Researcher: RepC, a replication initiation protein from Erythrobacter donghaensis, offers an antibody a helical surface where greasy side chains sit among acidic and basic ones. A binder has to cover the greasy part without stranding any charges. Here are the two sequences, each chain numbered straight through from its first residue.

Target: MTRKEAHLLFTSGREFIPATDDHQDWIIAACDIGKKLNINPRLMAKGFETLGIEQMLWGLHIVQWRVTEGMIDKNAGAYFNGMLRKAQTNELDLDRTIWGIRTEMGLRN

Starting antibody, heavy then light: VH: QVQLVQSGAEVKKPGASVKLSCKASGYTFTDNDMNWVRQAPGQGLEWIGRIDHDIGDTSYAQKFQGRATLTADESTSTAYMELSSLRSEDTAVYFCARDLFKKGSAFLDYWGQGTLVTVSS VL: DIQMTQSPSSLSASVGDRVTITCRASQSIGTLLNWYQQKPGKAPKLLIYAISILLSGVPSRFSGSGSGTDFTLTISSLQPEDFATYYCQQTSLYQVTFGQGTKVEIK

Modelled complex:
């Protein structure tokens, strides 16, 4: 997932797409999403430890998008924790999740 | 368990060099950058530099540019810090500290026990 | 060069007190602000990174807040094991600087 692709996909979260590919900007963007969604600070730490910076950012963008689309009510943290559980058991496939979102939005290659 | 085990105390004369070691265990050595921080007696913390030992990239605080050299040996999971042209004001406890991430974010989650370097005539 | 100034330099407090330590950056550092605890004769311990994210194993009485240039570490109910020196640290632009420290002492 590139910043350009994320800009096309996460239209409700464009303010959280980092301005550069500098990893410090990606950490800032991830923290800003976590703050907006009221994700517990300990869960944010678990997220960074489990996913690393890149997957953390795109995982949080997925959660933000799902909240905006009404697919997740007040349980953004629970959804994110579920994502982390899948990552810890090697069952997380963000590329497949992103493909599903693109199909749902009617976006073509 | 993540552990960083540093070499023993050093006593040096002014003008000498010192090379300290920091042996890492409990994680994949190339997954995280290593940083070096010092603390003079009764003083605060002072960052020296960092190394991404996967690619050999280093950066240093301006104060230490040209005097400090950070290296690593992946085969022994050991980071090294060499400081040249020692002066009495280099007397300090020197820590190695692991970055939670790569690319110099400097979120220093695990620290070695520290090595006292004493520079006196 | 980004300077980090902590307030106060030291404080005395009793067990159960709410303690607040502030840290000011000489320029905006975004969210790249961490807090460390150091006890005498020991290495520093990371408590909080990126302003407010608690490291695993850190008690929930610790919290961080702030933005831009002004940051706060709060201990909601001081415990005997919390008497230590606390440092803020910035890592903006891949430059690393620490505040001068705040010593928290038993009253």
């Amino acid at each position: 997932m590139t910043r350009k692709e994320a800009h096309l996909l996460f239209t409700s979260g464009r303010e959280f797409i980092p301005a550069t590919d500098d990893h410090q900007d990606w950490i800032i963007a991830a923290c800003d999403i976590g703050k907006k969604l009221n994700i517990n600070p300990r869960l944010m730490a678990k997220g960074f430890e489990t996913l690393g910076i890149e997957q953390m950012l795109w995982g949080l963008h997925i959660v933000q998008w799902r909240v905006t689309e009404g697919m997740i009510d007040k349980n953004a943290g629970a959804y994110f924790n579920g994502m982390l559980r899948k990552a810890q058991t090697n069952e997380l496939d963000l590329d497949r999740t992103i493909w599903g979102i693109r199909t749902e939005m009617g976006l073509r290659n | 368990q993540v552990q960083l085990v540093q070499s023993g105390a050093e006593v040096k004369k002014p003008g000498a060099s010192v090379k300290l070691s920091c042996k890492a265990s409990g994680y994949t050595f190339t997954d995280n950058d290593m940083n070096w921080v010092r603390q003079a007696p009764g003083q605060g913390l002072e960052w020296i530099g960092r190394i991404d030992h996967d690619i050999g990239d280093t950066s240093y605080a301006q104060k230490f540019q040209g005097r400090a050299t950070l290296t690593a040996d992946e085969s022994t999971s050991t980071a090294y810090m060499e400081l040249s042209s020692l002066r009495s004001e280099d007397t300090a406890v020197y820590f190695c500290a692991r970055d939670l991430f790569k690319k110099g974010s400097a979120f220093l989650d695990y620290w070695g026990q520290g090595t006292l370097v004493t520079v006196s005539s | 060069d980004i300077q980090m100034t902590q307030s106060p330099s030291s404080l005395s407090a009793s067990v159960g007190d709410r303690v607040t330590i502030t840290c000011r950056a000489s320029q905006s550092i975004g969210t790249l602000l961490n807090w460390y605890q150091q006890k005498p004769g020991k290495a520093p311990k990371l408590l909080i990174y990126a302003i407010s994210i608690l490291l695993s194993g850190v008690p929930s009485r610790f919290s961080g807040s702030g933005s831009g240039t002004d940051f706060t570490l709060t201990i909601s109910s001081l415990q005997p094991e919390d008497f230590a020196t606390y440092y803020c640290q910035q890592t903006s632009l891949y430059q690393v600087t620490f505040g001068q420290g705040t010593k928290v002492e038993i009253k």

Modeller: The site runs from D22 to I53. I27, I28, C31, M44, A45, F48 and I53 are largely apolar; D22, D25 and E49 are acidic, K35 and R42 basic. Every structure and binding effect discussed here is a computed prediction, not a measurement. The starting antibody, our first baseline, has no placement on the target that can be trusted.

Researcher: The first trial combines heavy F101->R in CDR-H3 with light L54->V and light S56->Y in CDR-L2. What does it do?

Modeller: It is predicted to bind more weakly, so the baseline stays. Neither version docks reliably, so no contact can explain the drop. Arginine does replace a large apolar ring with a charge, but three swaps moved together.

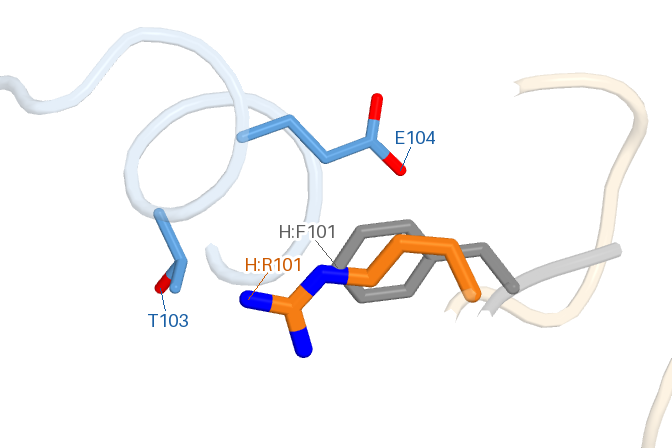
Heavy F101->R near target T103 and E104, with the old side chain gray, the new one orange, target residues blue, and the old binder laid onto the new pose. Only one of the repeated predictions is pictured each time, with dashes for its possible hydrogen bonds; the text goes by what most predictions agree on, which may be fewer bonds.

Researcher: Back to the starting antibody, then. Light G30->R goes into CDR-L1, with light I53->L and light L55->R in CDR-L2.

Modeller: Predicted affinity is far higher, and all three swaps carry forward. The antibody now has a confident placement. Light R30 forms a salt bridge with target D25 and packs against I28. Light L53 lies on P41, M44, A45 and F48, while light R55 only grazes R42, A45 and E49. A plausible reason is that one swap supplies charge for an aspartate and another supplies grease for a greasy patch, though the trial can't divide the credit.

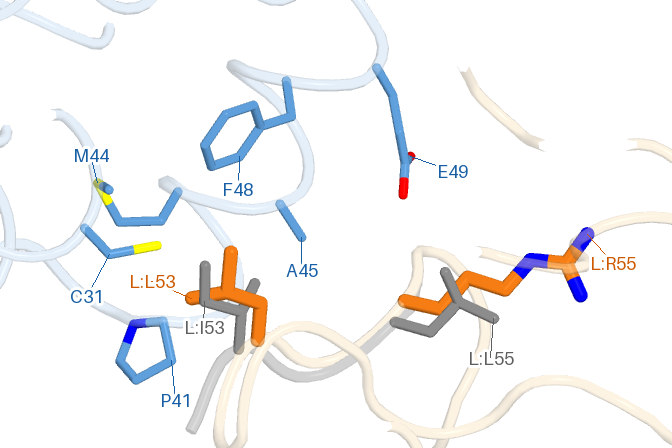
Light I53->L and light L55->R, with target C31, P41, M44, A45, F48 and E49.

Researcher: In the new baseline, heavy L100 in CDR-H3 packs on target E49, and light S56 hydrogen-bonds to the same residue. Suppose both become histidine: heavy L100->H and light S56->H?

Modeller: The pair is predicted to bind more weakly, and neither is kept. Heavy H100 bonds to the backbone of F48 instead of packing on E49, and light H56 reaches E49 through its own backbone. Heavy K103 and light Y94 gain hydrogen bonds to D21 and D22, but heavy F101 loses G52. New polar contacts evidently don't guarantee a gain; perhaps the lost apolar packing matters more.

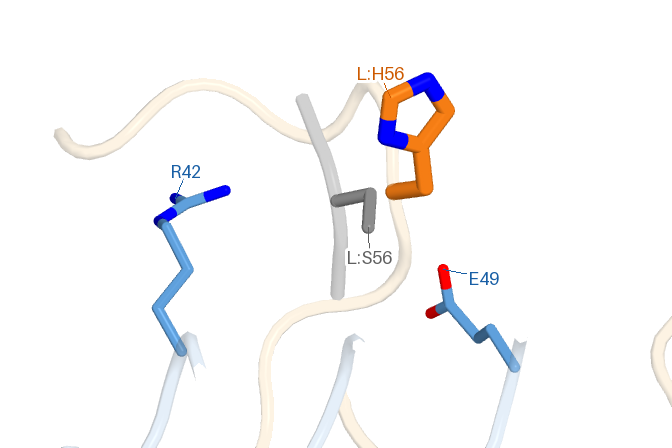
Light S56->H, with target R42 and E49.

Researcher: Now more grease: heavy K103->Y in CDR-H3, where the lysine packs on target H23, plus light R30->L and light L32->F in CDR-L1.

Modeller: Predicted affinity is lower, and the baseline stands. The antibody also docks differently, so contacts can't be matched one for one. Heavy Y103 covers C31, P41, M44 and F48, and light F32 moves from Q24 and I27 to F48. Light L30 touches G52 and, being uncharged, can't replace arginine's salt bridge with D25. That loss may contribute.

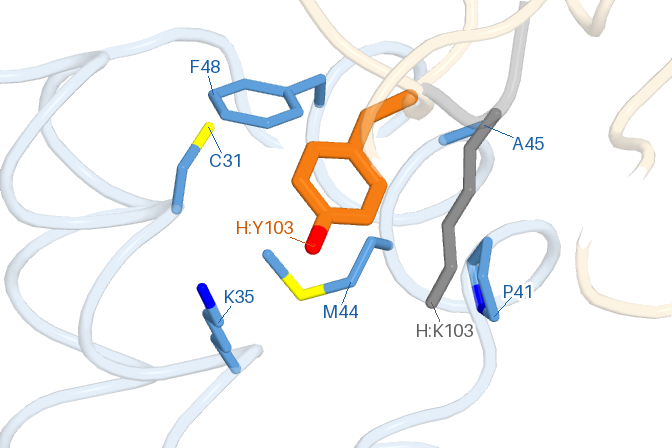
Heavy K103->Y, with target C31, K35, P41, M44, A45 and F48, the old binder laid onto the new pose.

Researcher: What about trimming? Heavy F101->L shortens a CDR-H3 side chain that packs on target I27, F48, G52 and I53. Light T91->A does the same in CDR-L3, near Q24, and heavy N32->H changes a CDR-H1 residue with no steady contact.

Modeller: This trio is predicted to bind more tightly and becomes the baseline. Heavy L101 keeps I27, F48 and I53, giving up only G52. Light A91 gains a backbone hydrogen bond to Q24, as does light L93; heavy K103's backbone bonds to H23, and light Y94 bonds to D22. Smaller side chains may let the loops settle closer. Heavy H32 still touches nothing steadily.

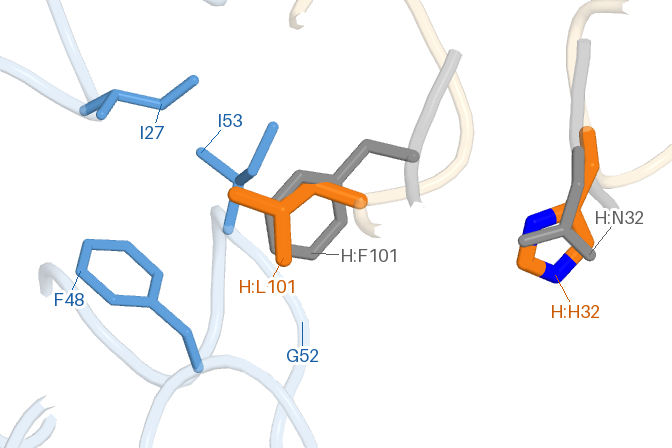
Heavy F101->L and heavy N32->H, with target I27, F48, G52 and I53.

Researcher: Target D22 looks like an invitation for a positive charge. Heavy S105->R in CDR-H3 is tried with heavy I55->A in CDR-H2, which has no steady contact, and light T31->V in CDR-L1, where threonine packs on I28 and C31.

Modeller: Together they are predicted to bind more weakly, so none is adopted. Heavy R105 does form the salt bridge with D22. However, heavy L101 loses I27, and the backbone bonds from heavy G104 and light A91 to Q24 disappear. Light V31 shifts onto I27 and I28. The long arginine may disturb its neighbours, but the swaps aren't separated.

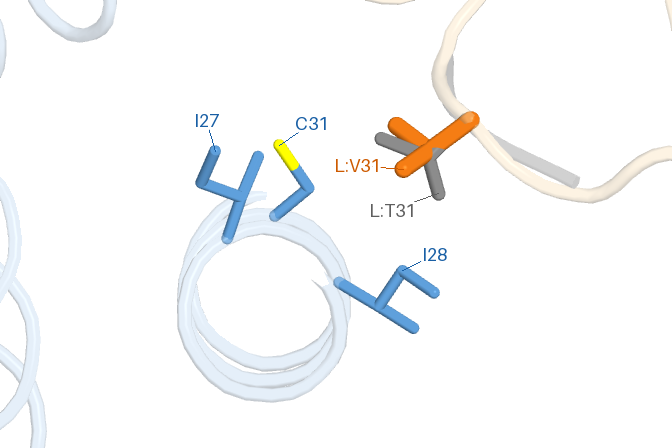
Light T31->V, with target I27, I28 and C31.

Researcher: Then heavy S105->P, light T31->I and light L53->I, all from the same baseline?

Modeller: Predicted affinity is far lower, and the baseline is unchanged. The confident placement vanishes, including light L53's packing on P41, M44, A45 and F48. Proline stiffens a backbone, which could upset CDR-H3, yet either isoleucine could share the blame.

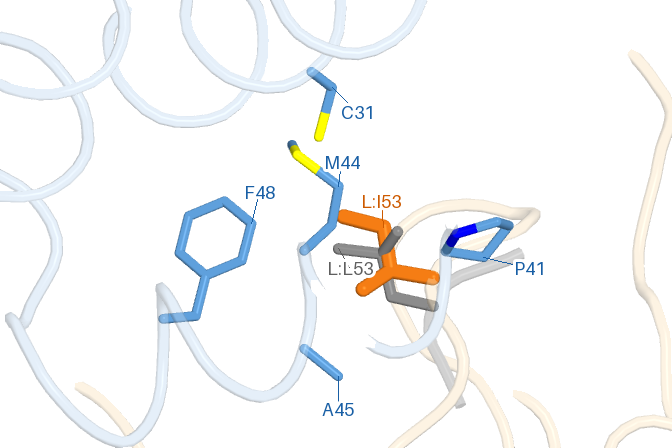
Light L53->I, with target C31, P41, M44, A45 and F48.

Researcher: Heavy L101->N puts a polar group among target I27, F48 and I53. With it come light S52->A, beside P41, and light S56->P, facing E49.

Modeller: The result is predicted to bind more weakly and goes no further. Heavy N101 keeps only I53, a likely cost of placing an amide among apolar side chains. Light P56 packs on E49 but loses serine's hydrogen bond, while light A52 still just brushes P41. Light R55 gains a salt bridge with E49 and a backbone bond to R42; heavy K103 and light L93 lose their backbone bonds.

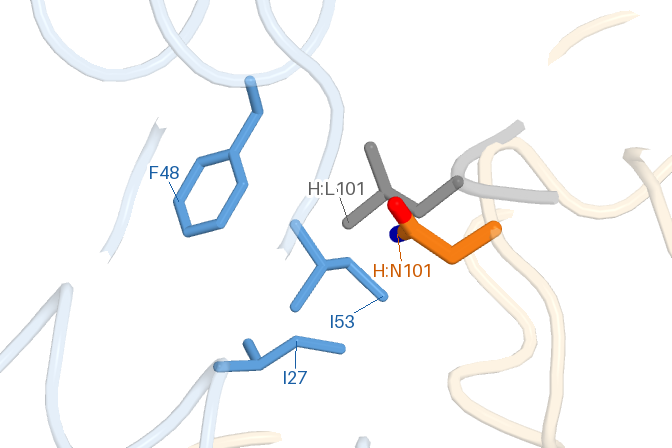
Heavy L101->N, with target I27, F48 and I53.

Researcher: Charge matching again: heavy L100->K faces target E49, and light L54->E faces R42, which the leucine packs against. Light S56->Y is included too.

Modeller: On paper the charges match, but this set is predicted to bind far more weakly. The baseline remains. No reliable placement survives, so the contacts can't show which swap does the damage. Burying new charges may cost more than pairing them returns.

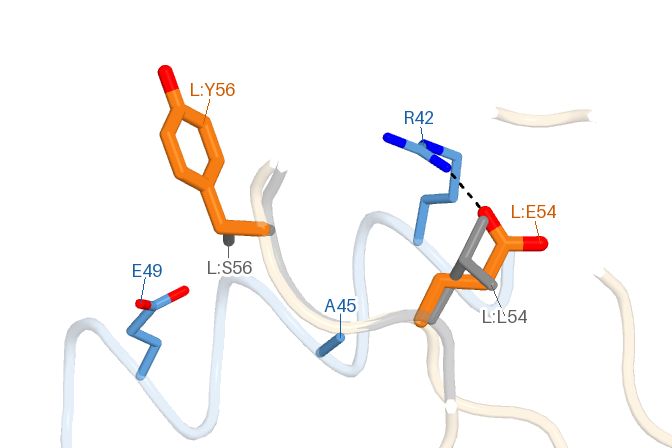
Light L54->E and light S56->Y, with target R42, A45 and E49.

Researcher: Light Y94 in CDR-L3 hydrogen-bonds to target D22 and packs on D22 and Q24. What if light Y94->F removes just the hydroxyl, alongside light S52->H?

Modeller: Predicted affinity falls, so both are dropped. Light F94 has no steady contact at all, and without a hydroxyl it can't make tyrosine's bond to D22. Light H52 packs better on P41, but light T31 loses C31, light L53 loses A45 and light A91 loses its bond to Q24.

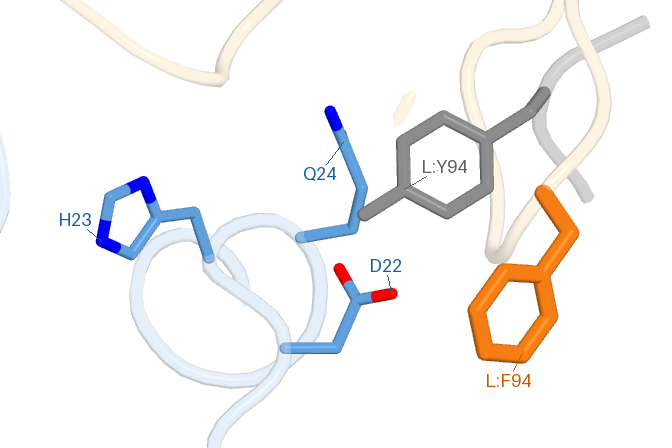
Light Y94->F, with target D22, H23 and Q24.

Researcher: Heavy S105->R returns, now with light I51->A, a CDR-L2 residue that makes no steady contact.

Modeller: The combination is predicted to bind far more weakly and is set aside. Heavy R105 again pairs with target D22 and also packs on Q24. Once more heavy G104 loses its backbone bond to Q24, and light L93 loses its own. The salt bridge apparently doesn't repay what is lost around it.

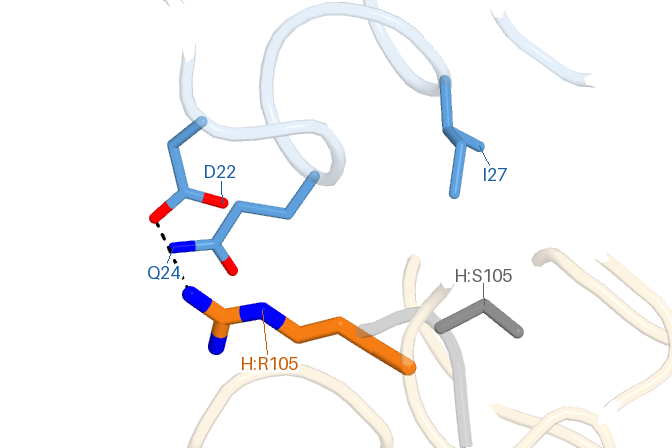
Heavy S105->R, with target D22, Q24 and I27.

Researcher: And aromatic bulk: heavy L100->Y and heavy L101->F in CDR-H3, with light S52->L in CDR-L2?

Modeller: A large drop in predicted affinity; the baseline holds. Heavy F101 still packs on target I27, F48 and I53, and light L52 gains P41. Heavy Y100, though, merely skims F48 and E49, heavy K103 loses its bond to H23, and light Y49 loses both hydrogen bonds, to A45's backbone and to E49. Two larger rings may crowd the fit.

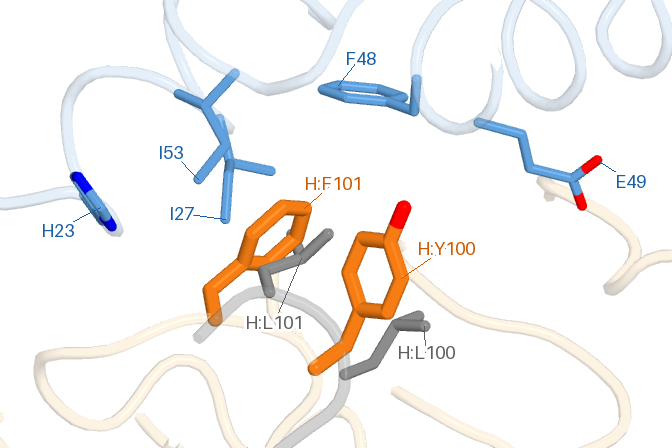
Heavy L101->F and heavy L100->Y, with target H23, I27, F48, E49 and I53, the old binder laid onto the new pose.

Researcher: Light Y49 is a framework residue that packs on target A45, F48 and E49 as well as making those bonds. Light Y49->T is tried with heavy L101->V and light L32->I.

Modeller: These three are predicted to bind far more weakly, so the baseline keeps its residues. Light T49 touches nothing steadily, probably because it is too small to replace tyrosine. Heavy V101 holds I53 and G52 but loses I27 and F48. Light I32 trades Q24 for I27, and light S56 loses its bond to E49.

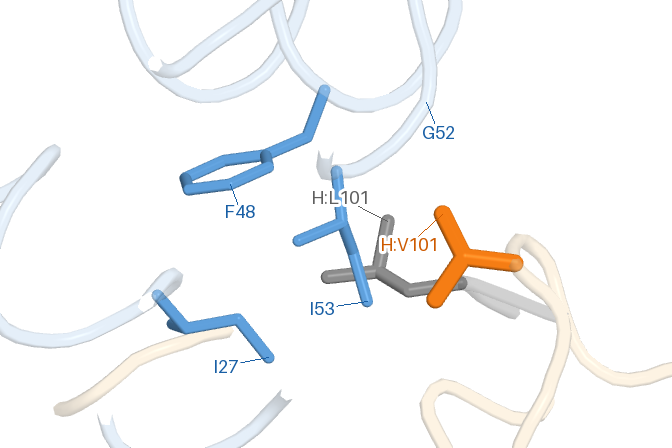
Heavy L101->V, with target I27, F48, G52 and I53.

Researcher: Heavy S105->R once more, this time with heavy T58->I, a CDR-H2 swap away from any steady contact.

Modeller: It is again predicted to bind far more weakly, and nothing changes in the baseline. Heavy R105 pairs with target D22, but light Y94 loses its hydrogen bond there, heavy G104 loses Q24 and light T31 loses C31. The arginine may be competing for an aspartate already in use.

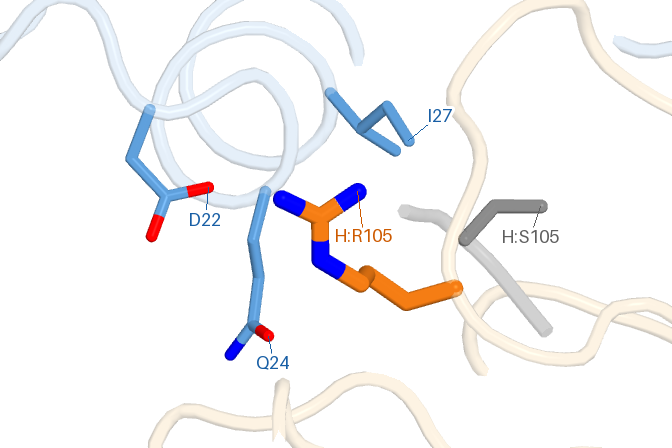
Heavy S105->R, with target D22, Q24 and I27.

Researcher: Three contact residues change in light R30->Y, light L53->E and light Y94->M. In this comparison R30 packs on target I28 and pairs with D32.

Modeller: Predicted affinity is far lower, and all three are rejected. The trusted placement is gone. Glutamate at 53 would put a charge against P41, M44, A45 and F48, a probable problem, but the other swaps also give up polar partners.

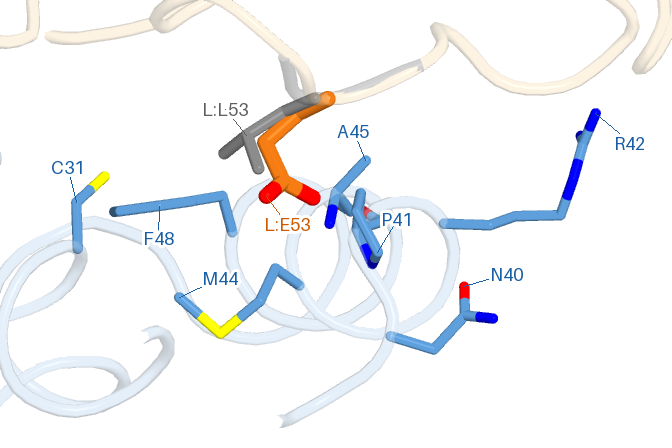
Light L53->E, with target C31, N40, P41, R42, M44, A45 and F48, the variant laid onto the earlier design's pose.

Researcher: Light T31->V and light I51->A have each appeared in other company. What happens when they are paired?

Modeller: The pair is predicted to bind more tightly and is the new baseline. Light V31 packs on target C31, giving up I28, which light L32 picks up. Light A51 still has no steady contact. Losing a hydroxyl beside apolar residues may help, but the contacts barely change and don't fully explain the gain.

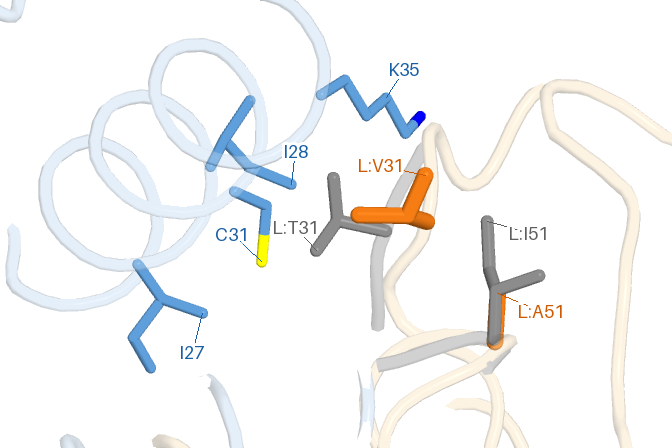
Light T31->V and light I51->A, with target I27, I28, C31 and K35.

Researcher: Light V31->T restores the threonine, light A51->V enlarges the alanine, and heavy G104->D adds an acid in CDR-H3.

Modeller: Predicted binding weakens, so the valine, alanine and glycine stay. Heavy D104 keeps its backbone bond to target Q24. Light T31 only lightly touches I28 and C31, light Y49 loses F48, and light S56 loses E49. The weaker apolar contact at 31 is one possible reason.

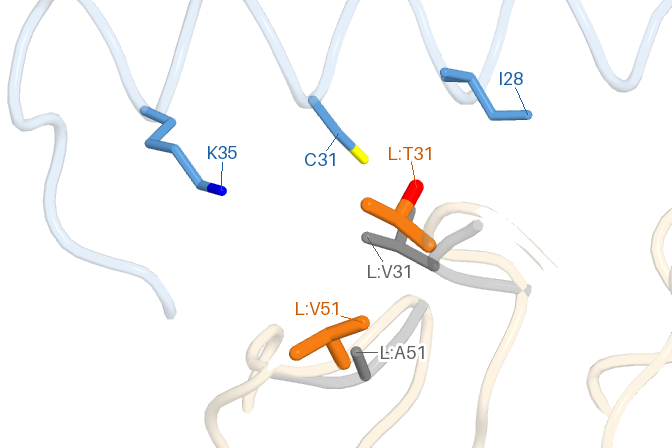
Light V31->T and light A51->V, with target I28, C31 and K35.

Researcher: Heavy L100->D, light S52->R and light A91->G: an acid near target E49, a base near P41, and a bare glycine by Q24?

Modeller: Predicted affinity is much lower, and the baseline survives. No dependable placement remains. Aspartate near E49 sets like charges together, a plausible penalty, but the trial doesn't isolate it.

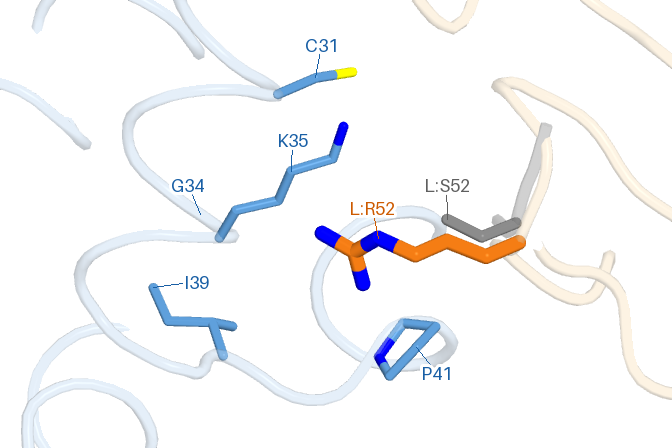
Light S52->R, with target C31, G34, K35, I39 and P41, the variant laid onto the earlier design's pose.

Researcher: So which design is best overall?

Modeller: The one with light T31->V and light I51->A, built on light G30->R, I53->L, L55->R and T91->A and heavy N32->H and F101->L. It is predicted to bind far more tightly than the start; whether it really binds is unknown.

Final antibody, heavy then light: VH: QVQLVQSGAEVKKPGASVKLSCKASGYTFTDHDMNWVRQAPGQGLEWIGRIDHDIGDTSYAQKFQGRATLTADESTSTAYMELSSLRSEDTAVYFCARDLLKKGSAFLDYWGQGTLVTVSS VL: DIQMTQSPSSLSASVGDRVTITCRASQSIRVLLNWYQQKPGKAPKLLIYAASLLRSGVPSRFSGSGSGTDFTLTISSLQPEDFATYYCQQASLYQVTFGQGTKVEIK

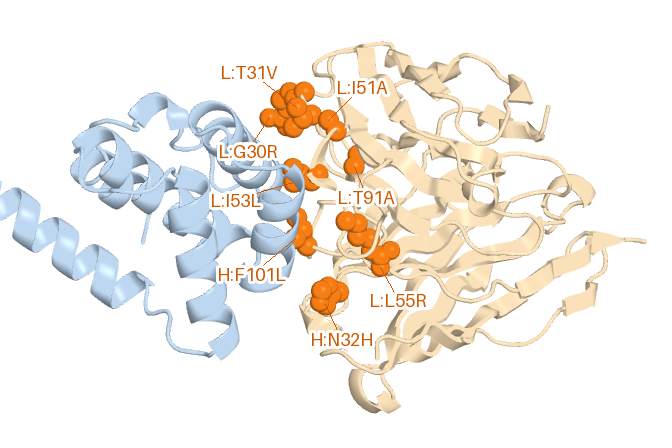
The whole final complex, with the target pale blue, the binder pale orange, and side chains that differ from the start as orange spheres.

Researcher: What, then, does this target want from a binder?

Modeller: The predictions favor compact grease in the middle. Keep leucine at heavy 101 for I27, F48 and I53, and at light 53 for P41, M44, A45 and F48. Keep it at heavy 100 too: histidine, lysine, tyrosine and aspartate all appear in weaker sets. At light 31, valine looks better than threonine, though always with other swaps.

Researcher: And around the edge?

Modeller: Polar groups with definite partners: light R30 for D25, light Y94 for D22, light Y49 for A45's backbone and E49, and light S56 for E49. The backbones of heavy K103, heavy G104 and light A91 add bonds to H23 and Q24. Avoid charge at heavy 100 or light 53, and be wary of arginine at heavy 105: it reaches D22 in three trials, yet each time G104's bond is lost and predicted affinity drops. Most swaps came in groups, so these are leanings, not proofs.